# Reshaping an antibody around a phenylalanine on dynein light chain

A phenylalanine, followed directly by a lysine, marks a largely helical patch on the target, dynein light chain from Hexamitinae. An antibody Fv was modelled against this patch and then altered, each candidate being built on the running best and compared with it. All structures and changes in binding described here came from computation, not measurement.

Target: MLKDMMTITQSDFPDDSKKIIQQIVAQAIFKNNTEKEISYSIKKQMDQQFQDHFNVVVGRHFGANLTATVERFVFAQVGTLQVLIFKSQC

Starting Fv: VH: QVQLQQSGPGLVKPSQTLSLTCGISGDSVDADFLEWNWLRQSPSRGLEWLGRTFYFDKWTNDYAVSMKSRITINPDTSRNQFSLQLNSVTPEDTAVYYCARIDDQPFKLPSNDIIVWGRGTLVTVSS VL: QSVLTQPPSASGTPGQRVTISCSGSSSNIGIFVVNWYQQVPGKPPKLLIYYDDSRPSGVSDRFSGSKSGTSASLAISGLQSEDEADYYCEARDLSLKMYVFGGGTKLTVL

Predicted complex (target, then binder):
């Protein structure tokens, strides 16, 4: 139960990258208070870490349907907060 | 190379305000991914994180829950420094106070600089 | 009381191996990396281990860190008299939104 405070629910990133992404997400929530601030923090860290350009959605309850670049998608949950990170193909 | 230089009085009377300043060389106080933190250490409570300031699209201040009612941390971009003010001090606030720069980029390798500490300032609260 | 739990003291003889434990919870060590600091009296803490098990440049490979679940451990092999110091673990805590520390372990070299 306590070990499940944060999980990646879907992703096509390699496993080593998933560990880094979990730290980025957790740090963003640690450091920030609003969903917009959290999403901005995740985006800055992800862009720097992977030398790429990501889109980030943070919220409690949403649906999404999207097409992402290969190995550039992750959906995570931290408590009641859901975090979607992806690079768009459009 | 990043260095932190602390200054401020070492003796403060009860009920007054403790004020400390931390000067920064080698980095900018508004740099991305950097947090500017105050901590303190006493024999009775050990190491305690007090709070931080950082620039991330805007300035943000976060304070330890126990300190929120009395603490202010302010950046000063023109002097490249940040300060601590702690109001209404009591003898229980006697401690060595440290400023620290924390780099919040996870898994940045190699990294000797994920945290840089100031030298510490002993502040005694006594009449 | 400190959020992270360390034994208040530890000891060993020169040349031996000593471990120092750090016990936390799912809101801190279970999520976040652990850092270890060495502190000699009169000086600020010095980073000894970061990100659970990495050593900064200039730190002897006699020092190693590990983490399992919500607990972390610092190991010191080939114990030397200059290892006599206070040792602290540190992590971020997601529930408190604070940096949290262990109470410290005073290491004595006999």
């Amino acid at each position: 139960m306590l070990k499940d405070m944060m999980t990646i629910t879907q992703s096509d990133f390699p496993d080593d990258s998933k560990k880094i992404i979990q730290q980025i997400v957790a740090q963003a929530i640690f450091k920030n208070n609003t969903e917009k601030e959290i999403s901005y923090s995740i985006k800055k860290q992800m862009d720097q870490q992977f030398q790429d350009h990501f889109n980030v959605v943070v919220g409690r309850h949403f649906g999404a349907n999207l097409t992402a670049t290969v190995e550039r998608f992750v959906f995570a949950q931290v408590g009641t907060l859901q975090v979607l990170i992806f690079k768009s193909q459009c | 190379q990043v260095q932190l230089q602390q200054s401020g009085p070492g003796l403060v009377k009860p009920s007054q305000t403790l004020s400390l300043t931390c000067g920064i060389s080698g980095d900018s106080v508004d740099a991305d991914f950097l947090e500017w933190n105050w901590l303190r250490q006493s024999p009775s409570r050990g190491l305690e994180w007090l709070g931080r300031t950082f620039y991330f699209d805007k300035w943000t201040n976060d304070y330890a829950v126990s300190m929120k009612s009395r603490i202010t941390i302010n950046p000063d971009t023109s002097r490249n420094q940040f300060s601590l003010q702690l109001n209404s001090v009591t003898p229980e606030d006697t401690a060595v106070y440290y400023c620290a720069r924390i780099d919040d980029q996870p898994f940045k390798l190699p990294s000797n600089d994920i945290i840089v500490w100031g030298r510490g300032t002993l502040v005694t609260v006594s009449s | 009381q400190s959020v992270l739990t360390q034994p208040p003291s530890a000891s060993g003889t020169p040349g031996q191996r000593v471990t120092i434990s750090c016990s936390g919870s799912s809101s801190n060590i279970g999520i976040f990396v652990v850092n270890w600091y060495q502190q000699v009296p009169g000086k600020p803490p010095k980073l000894l281990i970061y990100y659970d098990d990495s050593r900064p440049s200039g730190v002897s490979d006699r020092f190693s860190g590990s983490k399992s679940g919500t607990s972390a451990s610092l190991a010191i092999s080939g114990l030397q008299s200059e290892d006599e110091a206070d040792y602290y673990c540190e992590a971020r805590d997601l529930s408190l939104k604070m940096y949290v520390f262990g109470g410290g372990t005073k290491l004595t070299v006999l």

Numbering is sequential along each chain, not an antibody scheme. Antibody residues carry the label VH or VL, and unlabelled residues belong to the target.

In the starting model, Phe30 was surrounded by VH Arg52 and by VL Phe32, VL Arg92, VL Leu94 and VL Tyr99. Lys31 formed salt bridges with VH Glu35 and VH Asp104, while CDR-H1 and CDR-H2 lay along the helical stretch from Glu37 to Gln48.

## Leucines in place of VH Phe33 and VH Phe56, isoleucine in place of VH Phe54, glutamate in place of VL Ser26

This candidate was predicted to diminish binding. VH Phe33 had rested against Lys44, Gln45 and Gln48, whereas leucine made only a backbone hydrogen bond to Lys31. VH Ile54 still met Lys31, but VH Leu56 lost Lys44 and VL Glu26 only grazed Leu2. Thinner packing along the helix was a plausible cause.

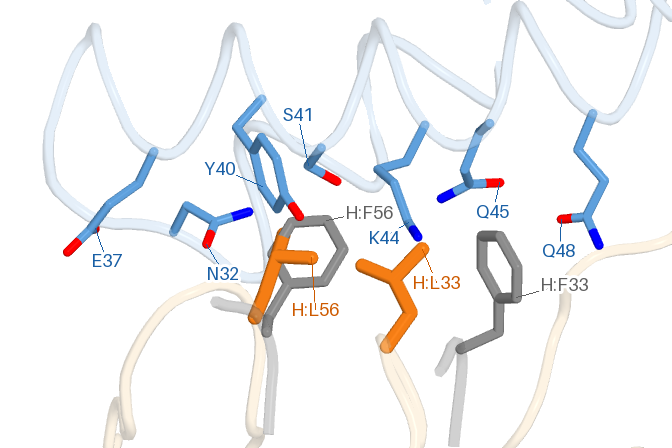
Leucines in place of VH Phe33 and VH Phe56 near Tyr40, Lys44 and Gln48, with old side chains gray, new ones orange and target residues blue. In every panel, a dashed line is a polar contact in that particular model; only those that persist from model to model count as bonds in the text.

## Tyrosines in place of VH Phe54 and VH Phe56, asparagines in place of VL Ser26 and VL Ser95

Predicted binding stayed about the same. The CDR-H2 tyrosines added hydrogen bonds to the Lys31 backbone and to Gln45, but VH Tyr56 gave up Tyr40. Both asparagines merely brushed Met5, and the Leu2 contact went. Gains and losses may have cancelled.

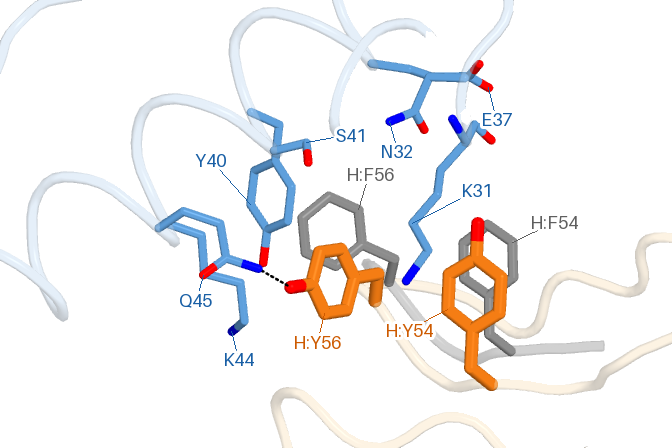
Tyrosines in place of VH Phe54 and VH Phe56, with Lys31, Tyr40 and Gln45.

## Tyrosine in place of VL Phe32, glutamate in place of VL Tyr99

The pair left predicted binding essentially unchanged. In CDR-L1, VL Tyr32 kept Ala26 and Phe30 and bonded to the Ala26 backbone, though it lost Gln27. In CDR-L3, glutamate scarcely reached Phe30. New contacts between CDR-L2 and Lys19 may have compensated.

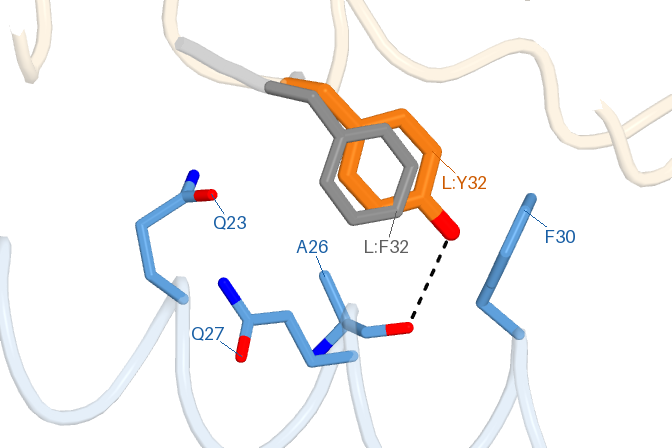
Tyrosine in place of VL Phe32, beside Ala26, Gln27 and Phe30.

## Lysine in place of VH Asp32, tyrosine in place of VH Phe56, tryptophan in place of VL Ser27, leucine in place of VL Asp93

Together these were predicted to diminish binding sharply. VH Asp32 in CDR-H1 had formed a salt bridge with Lys44, and lysine put a like charge there instead. VH Tyr56 had no stable contact, VL Trp27 gained Met5, and VL position 93 stayed marginal. Repulsion probably contributed, although it was not tested alone.

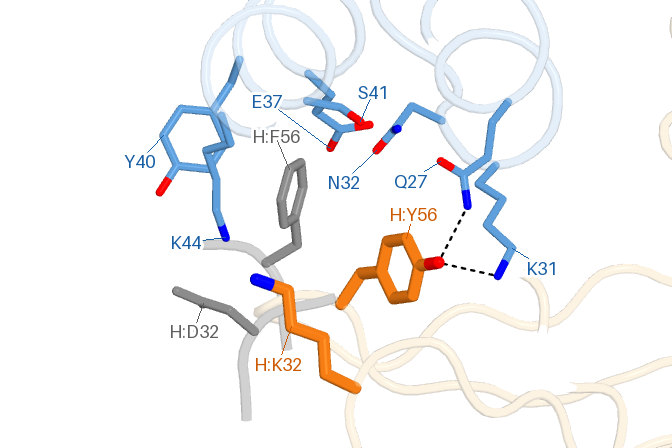
Lysine in place of VH Asp32 and tyrosine in place of VH Phe56, near Tyr40 and Lys44.

## Isoleucine in place of VH Phe56, tyrosines in place of VH Asp57 and VL Leu94, glycine in place of VL Ser26

Binding was predicted to diminish. VL Leu94 had touched Met5, Ile29 and Phe30, but tyrosine kept only Ile29, suggesting a poorer fit for the larger ring. VH Ile56 retained just Tyr40 and glycine released Leu2, while VH Tyr57 added Glu37.

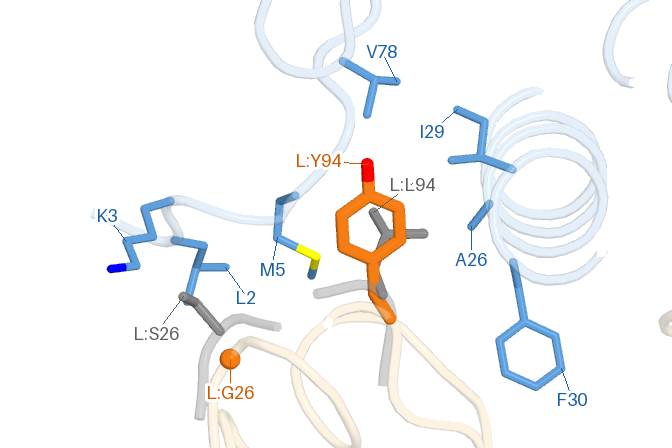
Tyrosine in place of VL Leu94 and glycine in place of VL Ser26, with Leu2, Met5, Ile29 and Phe30.

## Glutamate in place of VH Asp104, aspartate in place of VH Gln105

These CDR-H3 replacements were predicted to diminish binding greatly. Glutamate kept the charge yet lost the Lys31 salt bridge and the hydrogen bonds to Gln45, perhaps because its extra carbon misplaced the carboxylate. VH Asp105 lacked even the glancing contacts of the glutamine.

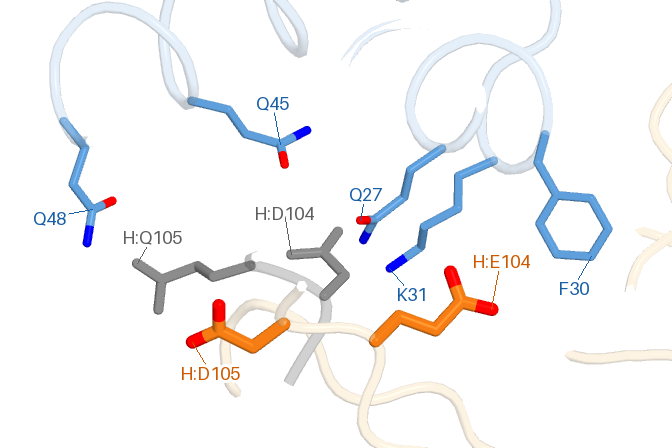
Glutamate in place of VH Asp104 and aspartate in place of VH Gln105, near Gln27, Lys31 and Gln45.

## Leucine in place of VH Phe56, threonines in place of VH Asp57 and VH Leu109, glutamate in place of VL Met98

This set was predicted to boost binding, and all four replacements passed into the running best. VH Leu56 kept Tyr40 and Ser41 but lost Lys44, and VH Thr57 still lay against Tyr40. VH Thr109 made no lasting contact, and VL Glu98 remained at the fringe of Phe30. Although VL Val33 gained packing with Gln23, the contacts did not clearly explain the improvement.

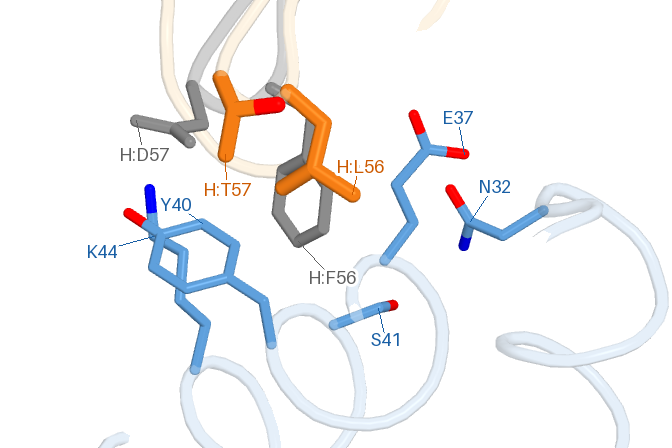
Leucine in place of VH Phe56 and threonine in place of VH Asp57, with Tyr40, Ser41 and Lys44.

## Valine in place of VH Pro106, lysine in place of VH Phe107

A boost in binding was predicted, and both CDR-H3 replacements were carried forward. Proline had touched Gln23 and Ile24. Valine added Ile20 and a backbone hydrogen bond to Gln45, possibly because it has the amide hydrogen that proline lacks. Lysine kept Ile20 but lost Gln23.

CDR-L2 also engaged: VL Tyr51 met Lys19 and the Ile20 backbone, and VL Asp52 formed a salt bridge with Lys19. Neither replacement could be credited separately.

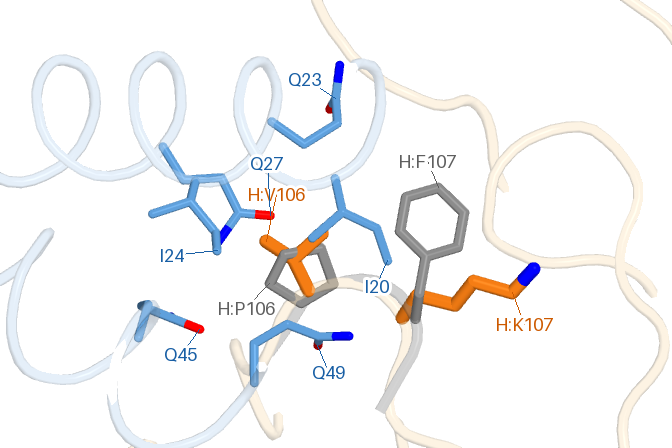
Valine in place of VH Pro106 and lysine in place of VH Phe107, beside Ile20, Gln23, Ile24 and Gln45.

## Isoleucine in place of VH Val29, asparagine in place of VH Gln105

Against the new running best, this candidate was predicted to diminish binding. VH position 29 stayed out of steady contact. Asparagine gained a hydrogen bond to Gln48, but its neighbour VH Asp104 lost one to Gln45, and VH Val106 left Ile20.

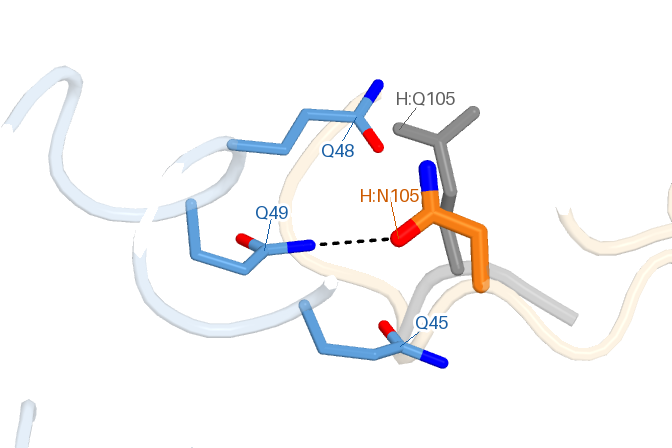
Asparagine in place of VH Gln105, with Gln45, Gln48 and Gln49.

## Aspartate in place of VH Thr57, asparagine in place of VH Gln105

Here too, predicted binding diminished. The restored aspartate touched Tyr40 as threonine had. Asparagine again bonded to Gln48 while VH Asp104 lost a bond to Gln45. The repetition suggested an unfavorable exchange, though asparagine was never tried alone.

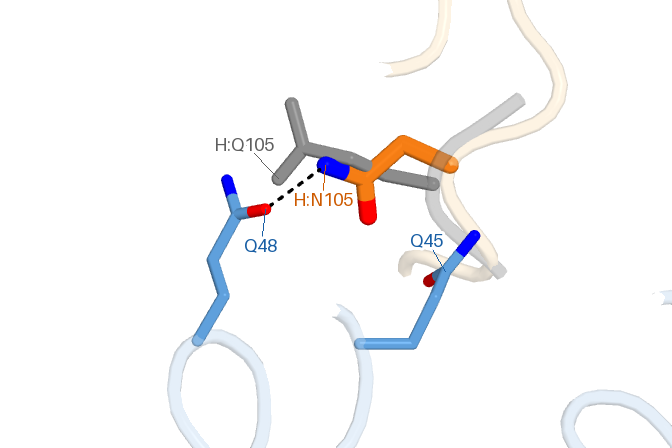
Asparagine in place of VH Gln105, near Gln45 and Gln48.

## Tyrosine in place of VH Phe33, methionine in place of VL Tyr51

The prediction was diminished binding. VH Tyr33 bonded to the Lys44 backbone but lost Gln48. Methionine kept none of VL Tyr51's contacts with Lys19 and Ile20, and the adjacent salt bridge vanished, so the release of CDR-L2 was a likely contributor.

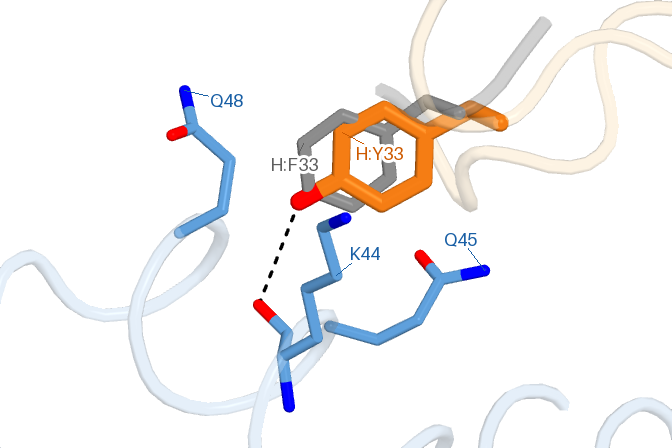
Tyrosine in place of VH Phe33, beside Lys44, Gln45 and Gln48.

## Valine in place of VL Phe32, lysine in place of VL Tyr51

Removing both rings was predicted to diminish binding severely. Valine seemed too short to cover Ala26, Gln27 and Phe30 as phenylalanine had. Lysine found no stable partner, and its positive charge may have been unwelcome near Lys19.

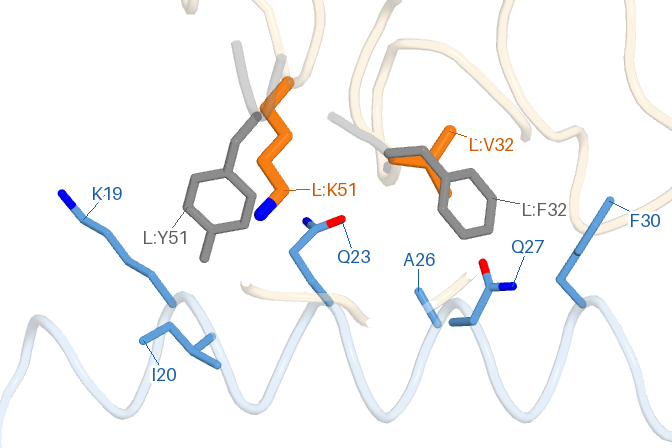
Valine in place of VL Phe32 and lysine in place of VL Tyr51, with Lys19, Ile20, Ala26 and Phe30.

## Serine in place of VH Arg52, asparagine in place of VH Asp104, glutamine in place of VL Val33, isoleucine in place of VL Glu98

Predicted binding diminished steeply. Neutral VH Asn104 could not keep the Lys31 salt bridge, and new links to that lysine from VH Ser52 and VH Asp62 apparently did not compensate. VL Gln33 also lost valine's packing and backbone bond with Gln23, while VL Ile98 remained peripheral.

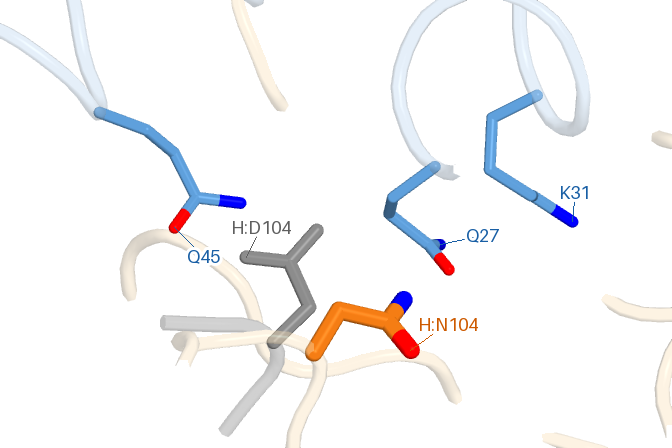
Asparagine in place of VH Asp104, near Gln27, Lys31 and Gln45.

## Proline in place of VH Leu56, tyrosine in place of VL Phe32, threonine in place of VL Tyr51, asparagine in place of VL Asp52

This combination was predicted to diminish binding. Proline and tyrosine each added a hydrogen bond, to Tyr40 and Ala26 respectively, but shed Ser41 and Gln27. Without its ring and negative charge, the CDR-L2 pair let go of Lys19 and Ile20, which may have outweighed those bonds.

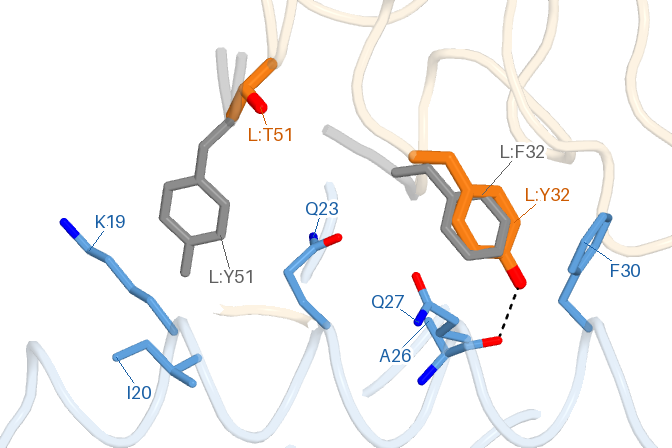
Tyrosine in place of VL Phe32 and threonine in place of VL Tyr51, with Lys19, Ile20, Ala26 and Phe30.

## Tyrosine in place of VH Phe33, valine in place of VH Gln105, glutamate in place of VL Ile31, threonine in place of VL Lys97

These were predicted to diminish binding greatly. The antibody could not be placed reliably, so no new contacts could explain the result. In the running best, VL Ile31 had contacted Leu2 and Gln23, and the long VL Lys97 had reached Phe30, Asn32 and Asn33.

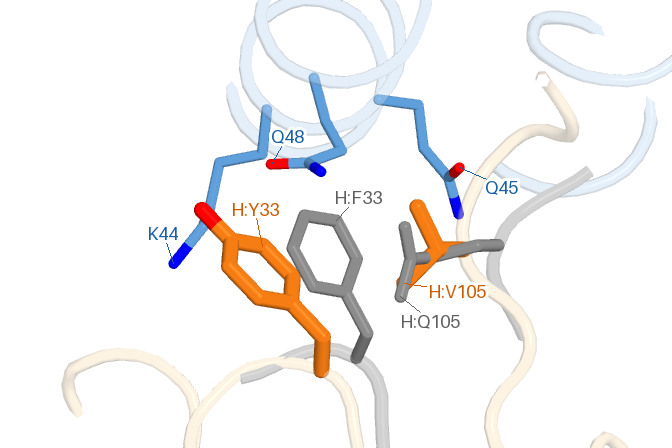
Tyrosine in place of VH Phe33 and valine in place of VH Gln105, overlaid on the earlier pose near Lys44, Gln45 and Gln48.

## Asparagine in place of VH Leu56, leucine in place of VL Val33

Binding was expected to diminish. Asparagine traded Ser41 packing for a hydrogen bond to Lys44, and leucine still touched Gln23 but lost the backbone bond. Packing against Lys19 and Ile20 also receded, hinting that the larger leucine disturbed its surroundings.

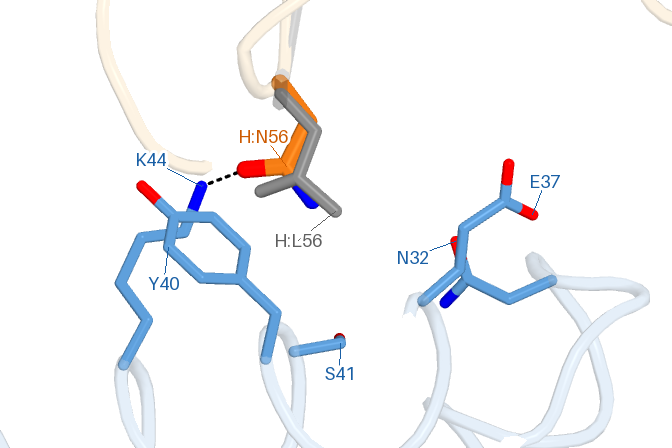
Asparagine in place of VH Leu56, beside Tyr40, Ser41 and Lys44.

## Asparagine in place of VL Gly30, tyrosine in place of VL Phe32

Predicted binding held roughly level, and neither replacement was kept. Asparagine reached the Lys3 backbone where glycine had made no stable contact. Tyrosine preserved the ring's packing and bonded to the Ala26 backbone, but VL Leu94 lost Phe30. New hydrogen bonds often replace bonds to water, which may have limited their value.

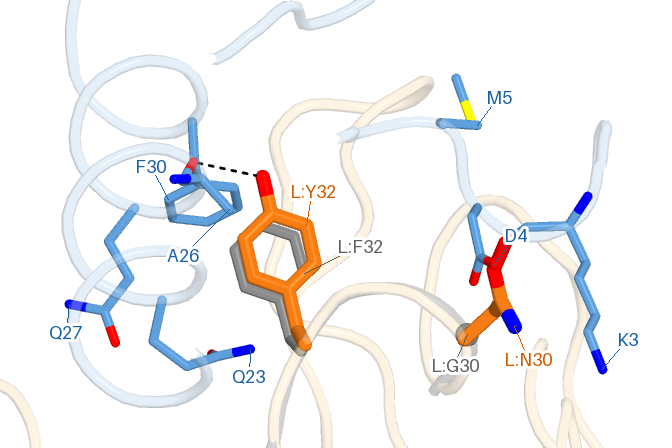
Asparagine in place of VL Gly30 and tyrosine in place of VL Phe32, with Lys3, Ala26 and Phe30.

## Tyrosine in place of VL Leu94, threonine in place of VL Tyr99

This CDR-L3 pair was predicted to diminish binding sharply. Both original side chains had pressed against Phe30. VL Tyr94 lay against Leu2 and Ile29, and threonine made no lasting contact, so uncovering Phe30 was the likely cost.

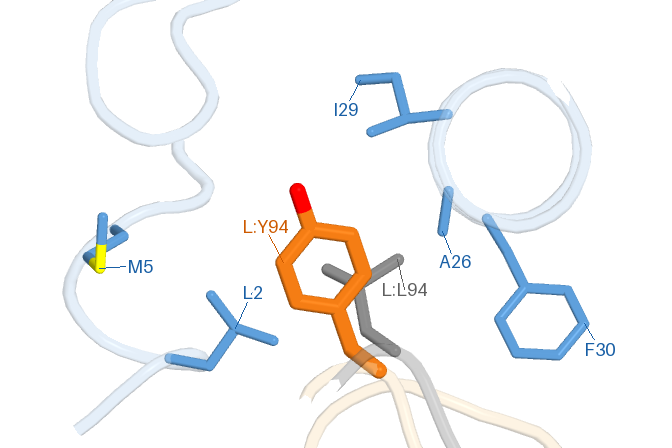
Tyrosine in place of VL Leu94, near Leu2, Ile29 and Phe30.

## The resulting design and what the target wanted

The overall best carried VH Leu56, VH Thr57, VH Val106, VH Lys107, VH Thr109 and VL Glu98. Together they were predicted to boost binding greatly over the start.

Final Fv: VH: QVQLQQSGPGLVKPSQTLSLTCGISGDSVDADFLEWNWLRQSPSRGLEWLGRTFYLTKWTNDYAVSMKSRITINPDTSRNQFSLQLNSVTPEDTAVYYCARIDDQVKKTPSNDIIVWGRGTLVTVSS VL: QSVLTQPPSASGTPGQRVTISCSGSSSNIGIFVVNWYQQVPGKPPKLLIYYDDSRPSGVSDRFSGSKSGTSASLAISGLQSEDEADYYCEARDLSLKEYVFGGGTKLTVL

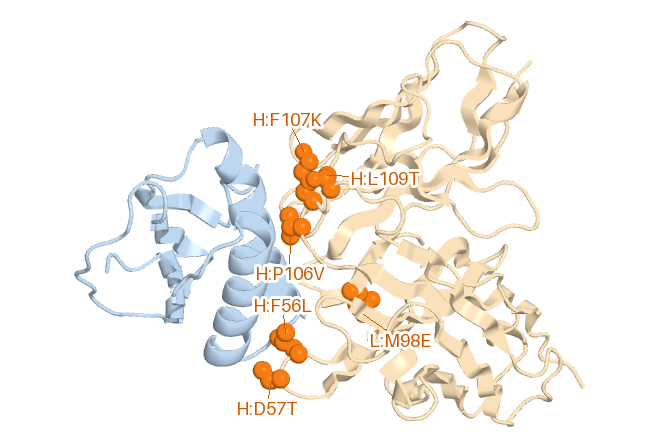
The final complex, with the target pale blue, the antibody pale orange and side chains that differ from the start as orange spheres.

The predictions favored an enclosed Phe30, with phenylalanine or tyrosine at VL 32 and leucine at VL 94. VL Tyr99 joined that enclosure, although one candidate tolerated its loss. They also favored acidic partners for the target's lysines: VH Asp104 alongside VH Glu35 for Lys31, VH Asp32 for Lys44, and VL Asp52 for Lys19. Along the helices, the preferred design placed phenylalanine at VH 33, valines at VH 106 and VL 33, and tyrosine at VL 51, while VH 56 needed no ring.

Because replacements always came in groups, these preferences remained inferences. The predictions argued against a positive charge at VH 32, lengthening or neutralizing VH Asp104, shortening VH Gln105, stripping the rings from VL 32 and VL 51, and giving up existing packing for an extra hydrogen bond.